This site asks a binder to cover aromatic side chains, including a tryptophan and neighbouring tyrosines, while also satisfying the charges, amides and loop backbone around them. Burying a polar group costs it its water, so shape and hydrogen bonding have to be solved together. The target is an SH3b domain-containing protein from Streptomyces.

Target sequence: MKIRTALAGMIAATALVATAGAASAAVPHTGNQALGPAATFTVWATDVNVRDNPGNPGLCDGFPSTANCPAVAGKLQPGQPFDAICQNDGQTISGNPWWVYIQRGDTRGYIASYYVDNASNQLPGVPVCGA

The starting design is a 75-residue minibinder with three helices: NSEAERMIRKLKRLMRRRIRRRERLLASEAAGASSEEIDEAAALVYPDKKETNSMMAELKEKHPEAYEEFNNEEG

Structure prediction before any mutation:
Amino acid sequence: MKIRTALAGMIAATALVATAGAASAAVPHTGNQALGPAATFTVWATDVNVRDNPGNPGLCDGFPSTANCPAVAGKLQPGQPFDAICQNDGQTISGNPWWVYIQRGDTRGYIASYYVDNASNQLPGVPVCGA
Amino acid sequence: NSEAERMIRKLKRLMRRRIRRRERLLASEAAGASSEEIDEAAALVYPDKKETNSMMAELKEKHPEAYEEFNNEEG
Repeated sequence: MKIRTALAGMIAATALVATAGAASAAVPHTGNQALGPAATFTVWATDVNVRDNPGNPGLCDGFPSTANCPAVAGKLQPGQPFDAICQNDGQTISGNPWWVYIQRGDTRGYIASYYVDNASNQLPGVPVCGA
Repeated sequence: NSEAERMIRKLKRLMRRRIRRRERLLASEAAGASSEEIDEAAALVYPDKKETNSMMAELKEKHPEAYEEFNNEEG
């Protein structure tokens, strides 16, 4: 039954298996993760919230804020480096309107850029989300 | 609790004072101020981080419930 061995090959498509690679290909709901390594930063404050909205990612992405990103996916502490994927305008926190979409291990989401240990509001070397 | 309320008001003043100091820093840069003037303005911004962190740690230790509310409101 030669044929259908071809099916087996397709199934072995592996692909099926691999593509659970869905996990590895799961790009944050926004961001430039596929563009290569992101710049790394740390926070200066403790218990910095990493926020998202799994039920409505577009609301959170469109204007990052405590209201639009109510879920806290994790916390960052000083001394914990994270990858800054992209940044966007959002709720102004202490004079800083920038929010950065970050990744650290399995934790992904927006943090208020005010808490990033960097002099400027907009982070150097971090693209604007969707740019 | 009135102690927690006073601590939170103080934290909010420190964080908002940083806003004005950063605005001055940005304005100095935009105006082409000397590097000495920019360094002076930047130095005023940085001291608030240490004081803010110390007060946040004290609030968390003494009033953990109020700390959680403050933490959530401030981003």

In that design, helix 1 lies along target S94, G95, Y114 and A119 to N121. Helix 2 meets target W44, D47 and D117, while helix 3 and the tail reach D47, N49, R51, K75 and Y115. All structures and binding effects here are computed predictions, not laboratory measurements. Each variant makes one swap in the current lead, meaning the best design so far, and is compared with it.

## N71G

N71G, in helix 3, is expected to reduce affinity sharply. The asparagine hydrogen bonds to target N49, K75 and the backbone of D47, and its own backbone also bonds to N49. Glycine removes the amide and tends to destabilize helices, either of which could explain the loss. The variant cannot be placed reliably on the target, so its contacts are unknown.

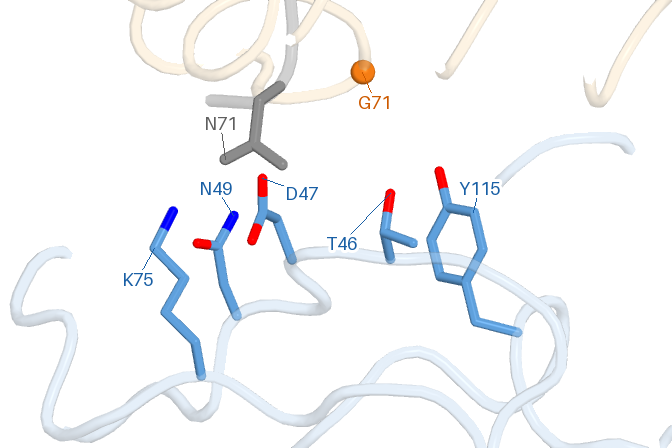
N71G overlaid on the earlier pose, with the old side chain gray, the new residue orange, and target residues including D47, N49 and K75 blue. The close-ups each come from a single predicted structure, whose polar contacts are dashed; some don't hold up in repeat predictions, and the text doesn't count them.

## R22T

With R22T in helix 1, the design is a far poorer predicted binder. Arginine hydrogen bonds to target N121 and the backbone of A119. Threonine is probably too short to span that gap, although there is no dependable model of the new complex to check.

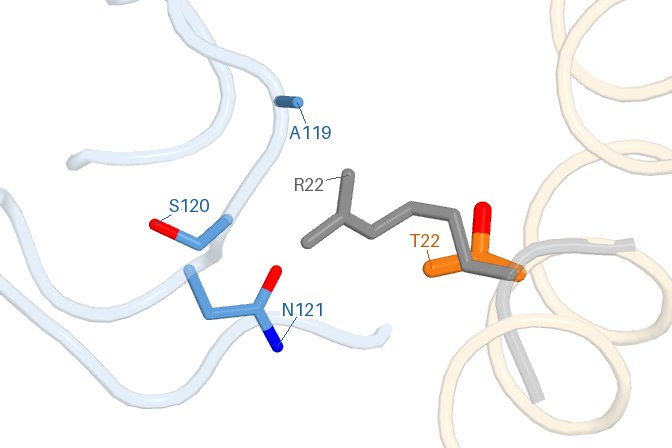
R22T overlaid on the earlier pose, beside target A119, S120 and N121.

## M15L

The helix 1 variant M15L is expected to be a much weaker binder. Methionine only grazes target S94, Y114 and Y115, and the leucine variant's binding mode is uncertain. Such light contacts do not explain so large an effect, though a branched side chain may fit less easily here.

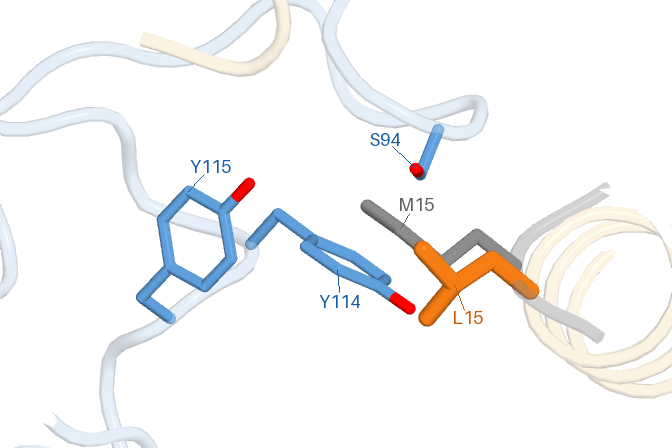
M15L overlaid on the earlier pose, beside target S94, Y114 and Y115.

## G75E

At the binder's C-terminus, G75E gives a much poorer predicted binder. The glycine backbone hydrogen bonds to target R51, whereas the variant has no trustworthy placement. Glutamate adds bulk and charge to an already acidic tail and restricts its backbone, any of which might disturb that bond.

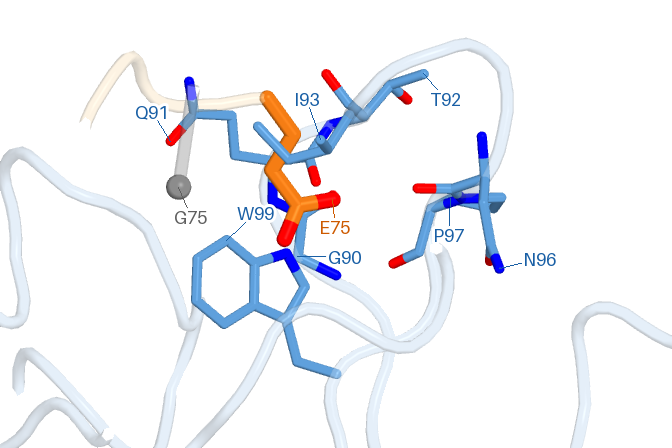
G75E overlaid on the earlier pose, with target residues including Q91, I93, N96 and W99.

## K49I

K49I, in helix 2, is expected to reduce affinity greatly. Lysine rests against target W44 and forms a salt bridge with D117, a pairing that suits a flexible carbon chain with a charged tip. Isoleucine is neutral and branches near the backbone, but without a reliable pose, charge and shape cannot be separated. The starting design remains the current lead.

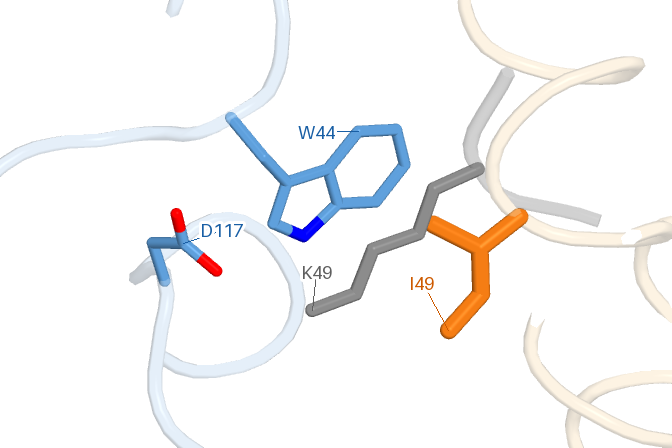
K49I overlaid on the earlier pose, beside target W44 and D117.

## I19N

The helix 1 swap I19N is expected to enhance affinity, and it is carried forward. Both side chains sit against target S94 and G95, while binder M15 gains a backbone hydrogen bond to target Y114. An amide plausibly suits this polar loop better than a hydrocarbon does, and may let the helix settle more favorably.

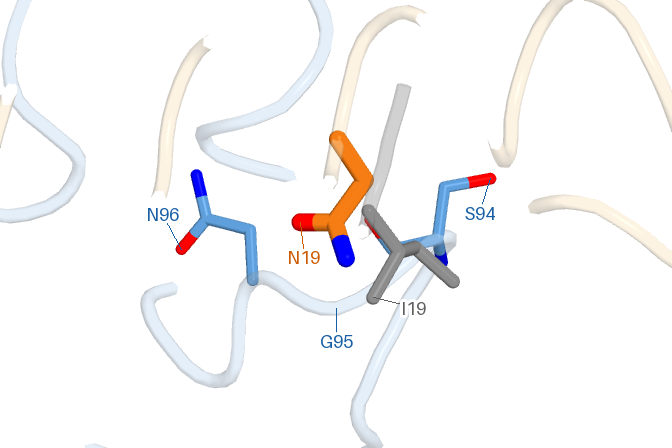
I19N beside target S94, G95 and N96.

## M56L

M56L, in helix 2, makes a poorer predicted binder and is dropped. Methionine brushes target A45, but leucine keeps no consistent contact, and binder N53 stops leaning on target W44. The methionine may therefore help position its neighbours despite touching little itself.

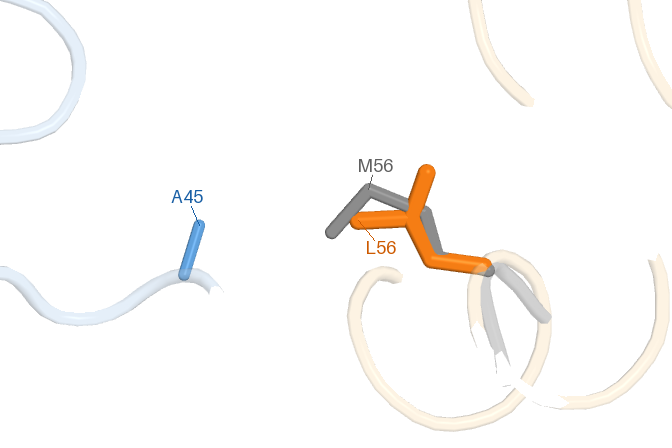
M56L near target A45.

## R18L

With R18L in helix 1, the variant is expected to be a stronger binder and becomes the current lead. Arginine lies against target W44 and Y114, while leucine keeps only W44. Binder R22 gains a hydrogen bond to the target Y114 backbone but loses its bond to N121, and binder M15 loses contact with target S94. Leucine may help by covering the indole without bringing a charge along.

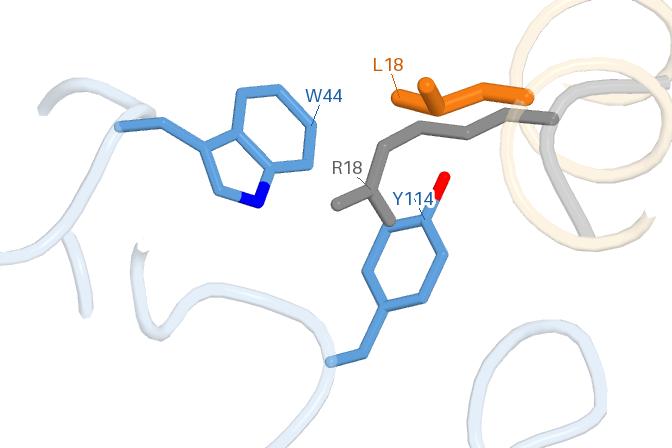
R18L beside target W44 and Y114.

## E68Q

E68Q, in helix 3, leaves predicted affinity about the same and is not kept. Glutamate makes only glancing contact with target K75, and glutamine has no persistent partner. The opposite charges apparently contribute little in this arrangement.

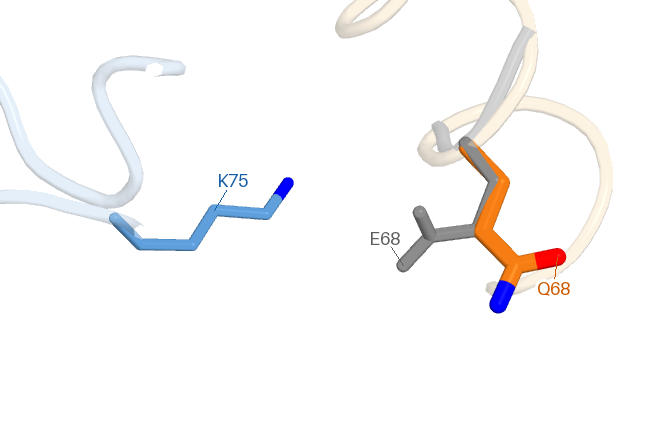
E68Q near target K75.

## K60Q

The helix 2 variant K60Q is a comparable predicted binder, so lysine stays. Its salt bridge with target D47 gives way to a faint contact from glutamine. The ion pair may only just repay the cost of shedding water, and binder Y67 already offers D47 a hydrogen bond.

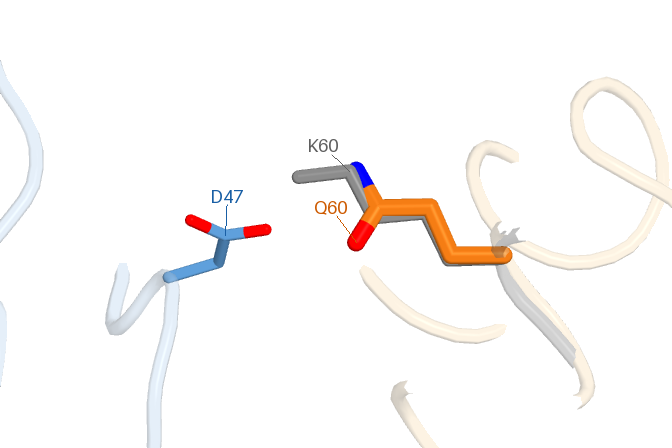
K60Q beside target D47.

## T52I

T52I, in helix 2, yields a better predicted binder and joins the current lead. Both residues contact target W44, but isoleucine replaces the hydroxyl with more hydrocarbon, which probably covers the ring better. The gain comes even though binder N19 loses a hydrogen bond it had been making to the target S94 backbone.

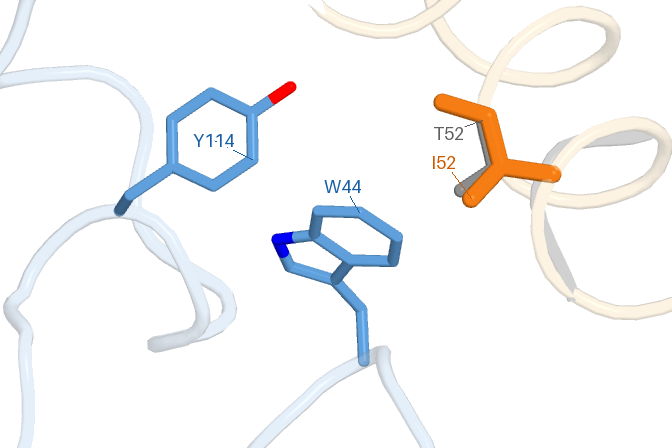
T52I beside target W44 and Y114.

## L26I

In helix 1, L26I is expected to leave affinity essentially unchanged. Leucine nestles against target A119 and S120, whereas isoleucine only skims those residues and N121. The looser contact carries no evident penalty or benefit, and the swap is not adopted.

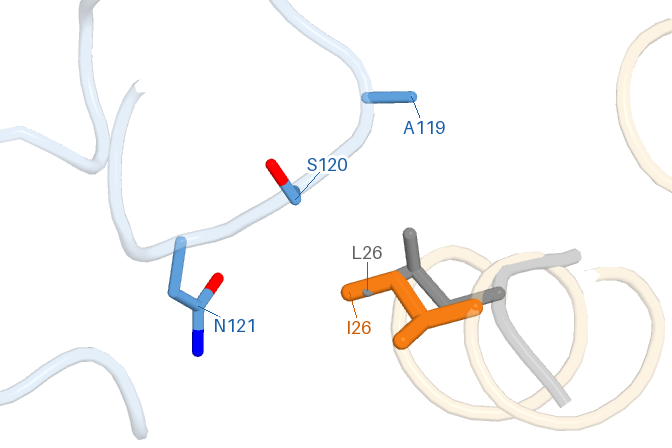
L26I beside target A119, S120 and N121.

## E74N

E74N, at the end of helix 3, gives a similar predicted binder and is set aside. The hydrogen bond to target Y115 comes from the binder's backbone and survives the swap, which likely explains why shortening and neutralizing the side chain matters so little.

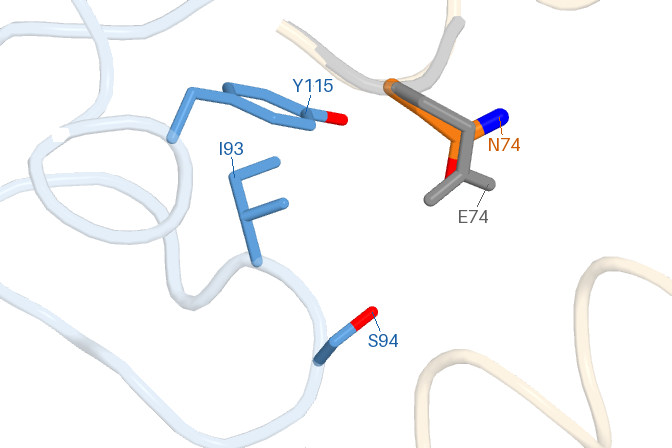
E74N with target I93, S94 and Y115.

## L26M

The L26M variant is expected to bind about as well as the current lead, which stands. Methionine stays against target S120 but gives up close contact with A119, and binder R22 loses its bond to the target Y114 backbone. Extra reach seems to buy nothing beside this loop.

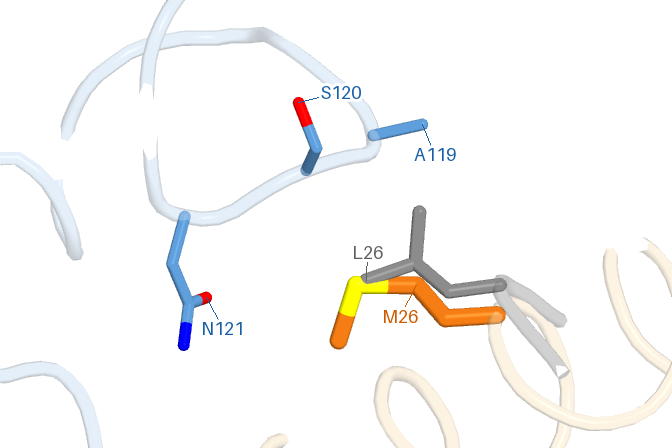
L26M beside target A119, S120 and N121.

## E73D

E73D, in helix 3, makes no real difference to predicted affinity and is left out. Glutamate lightly touches target T66, Q91 and I93, and the shorter aspartate still brushes T66 and Q91. That fits a peripheral position where the charge is preserved.

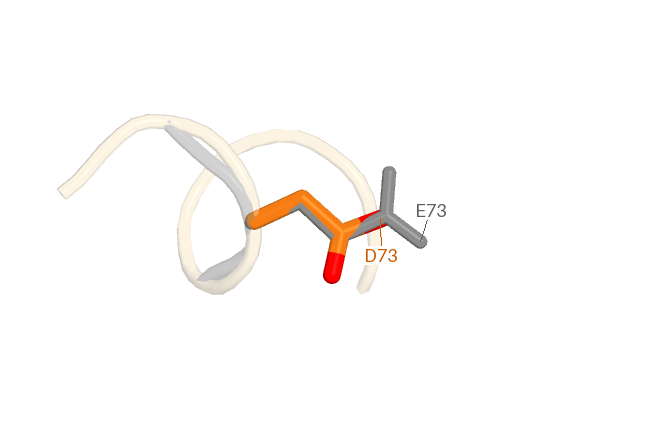
E73D, with no target residue close enough to be drawn.

## L26V

L26V is expected to enhance affinity, and the variant becomes the current lead. Valine sits against target A119 and S120 just as leucine does, so the contacts do not explain the gain. Its smaller size may fit the loop more comfortably. Branching near the backbone is unlikely to be enough, since isoleucine shares that feature and brings no improvement.

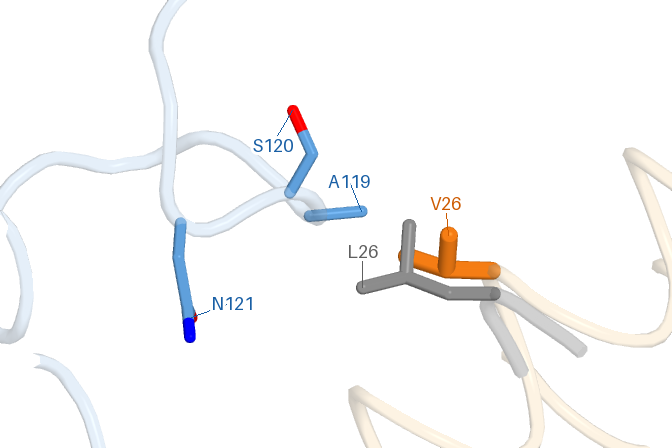
L26V beside target A119, S120 and N121.

## K49P

With K49P, the design is an equally good predicted binder, more or less, and lysine is retained. Proline keeps the contact with target W44 but loses the salt bridge to D117, which binder R22 takes over. That compensation may be why proline is tolerated. Isoleucine was tried in a different background, so the two swaps are not directly comparable, but a charge at 49 appears dispensable in this one.

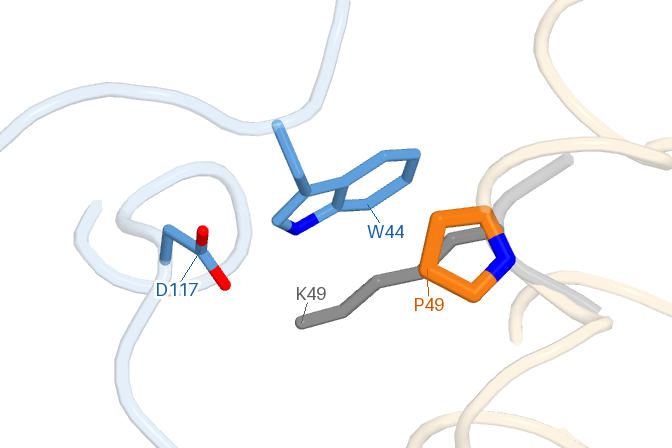
K49P beside target W44 and D117.

## I52K

I52K is expected to have little effect on affinity, so isoleucine stays. Lysine still lies against target W44, presumably through its methylenes, suggesting that this position rewards more carbon surface than threonine offers and tolerates a charged tip. Nearby changes may also offset each other. Binder N19 gains hydrogen bonds to target S94 and Y114 and packing with Y114, while binder M15 loses its packing with both and its backbone bond to Y114.

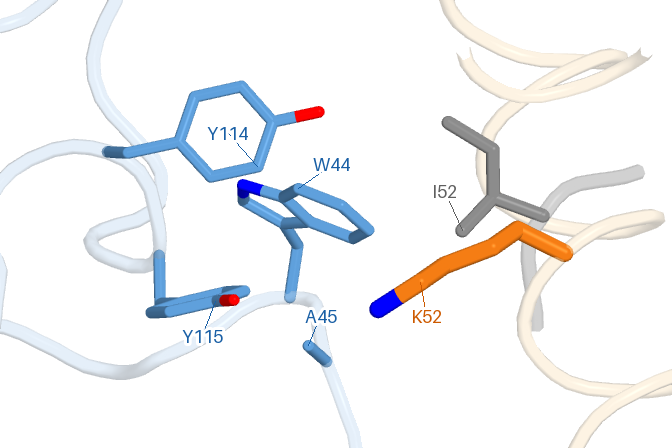
I52K with target W44, A45, Y114 and Y115.

## M15L in a new background

Made in the current lead, M15L is expected to give a weaker binder and is rejected. Methionine now fits against target S94, Y114 and Y115. Leucine keeps only the packing and backbone hydrogen bond with Y114. Binder L18 gains contact with target Y114, but binder N19 loses target G95. In both backgrounds, the likely lesson is that a flexible, unbranched chain follows this surface better.

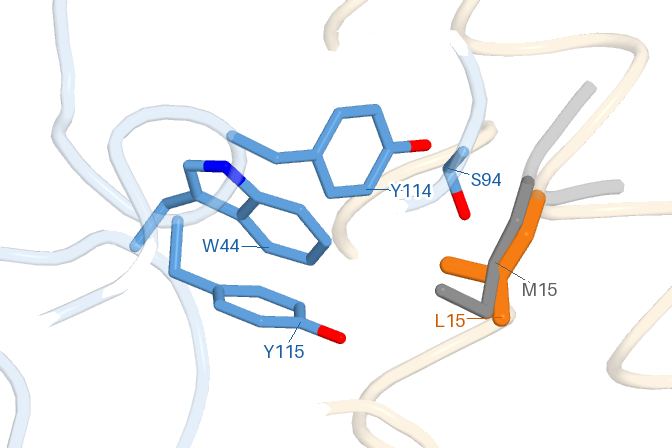
M15L with target W44, S94, Y114 and Y115.

## What this target wants

The best design overall carries I19N, R18L, T52I and L26V. It is a far better predicted binder than the start, and its interface is modelled with confidence.

Final sequence: NSEAERMIRKLKRLMRRLNRRRERLVASEAAGASSEEIDEAAALVYPDKKEINSMMAELKEKHPEAYEEFNNEEG

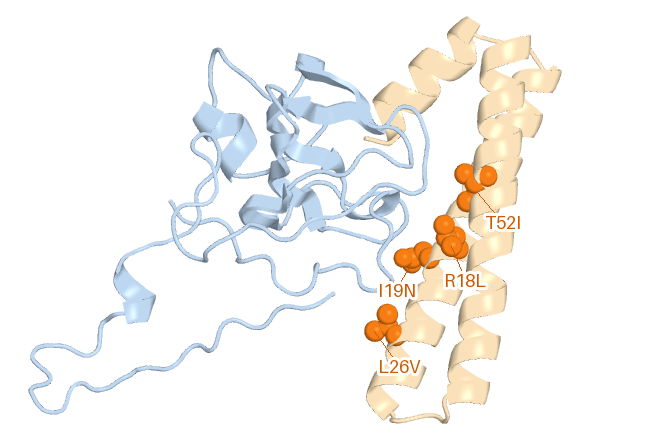
The whole final complex, with the target pale blue, the binder pale orange, and side chains that differ from the start as orange spheres.

The predictions favor aliphatic cover for the target's aromatics: leucine at binder position 18 and isoleucine at 52 against W44, and methionine at 15 against Y114 and Y115. Lysine serves about as well at 52. Beside the target's loops, they favor a polar asparagine at 19 for S94 and G95, and a compact valine at 26 for A119 and S120.

They also favor keeping the binder's main hydrogen bonding residues: a long R22 that reaches target backbone, the N71 amide among target D47, N49 and K75, and a terminal glycine beside target R51. Binder positions 60, 68, 73 and 74 tolerate the mild swaps tried, and 49 accepts lysine or proline in models where target D117 keeps a partner. The swaps to avoid, on these predictions, are leucine for methionine at 15 or 56, threonine at 22, isoleucine at 49, glycine at 71 and glutamate at 75.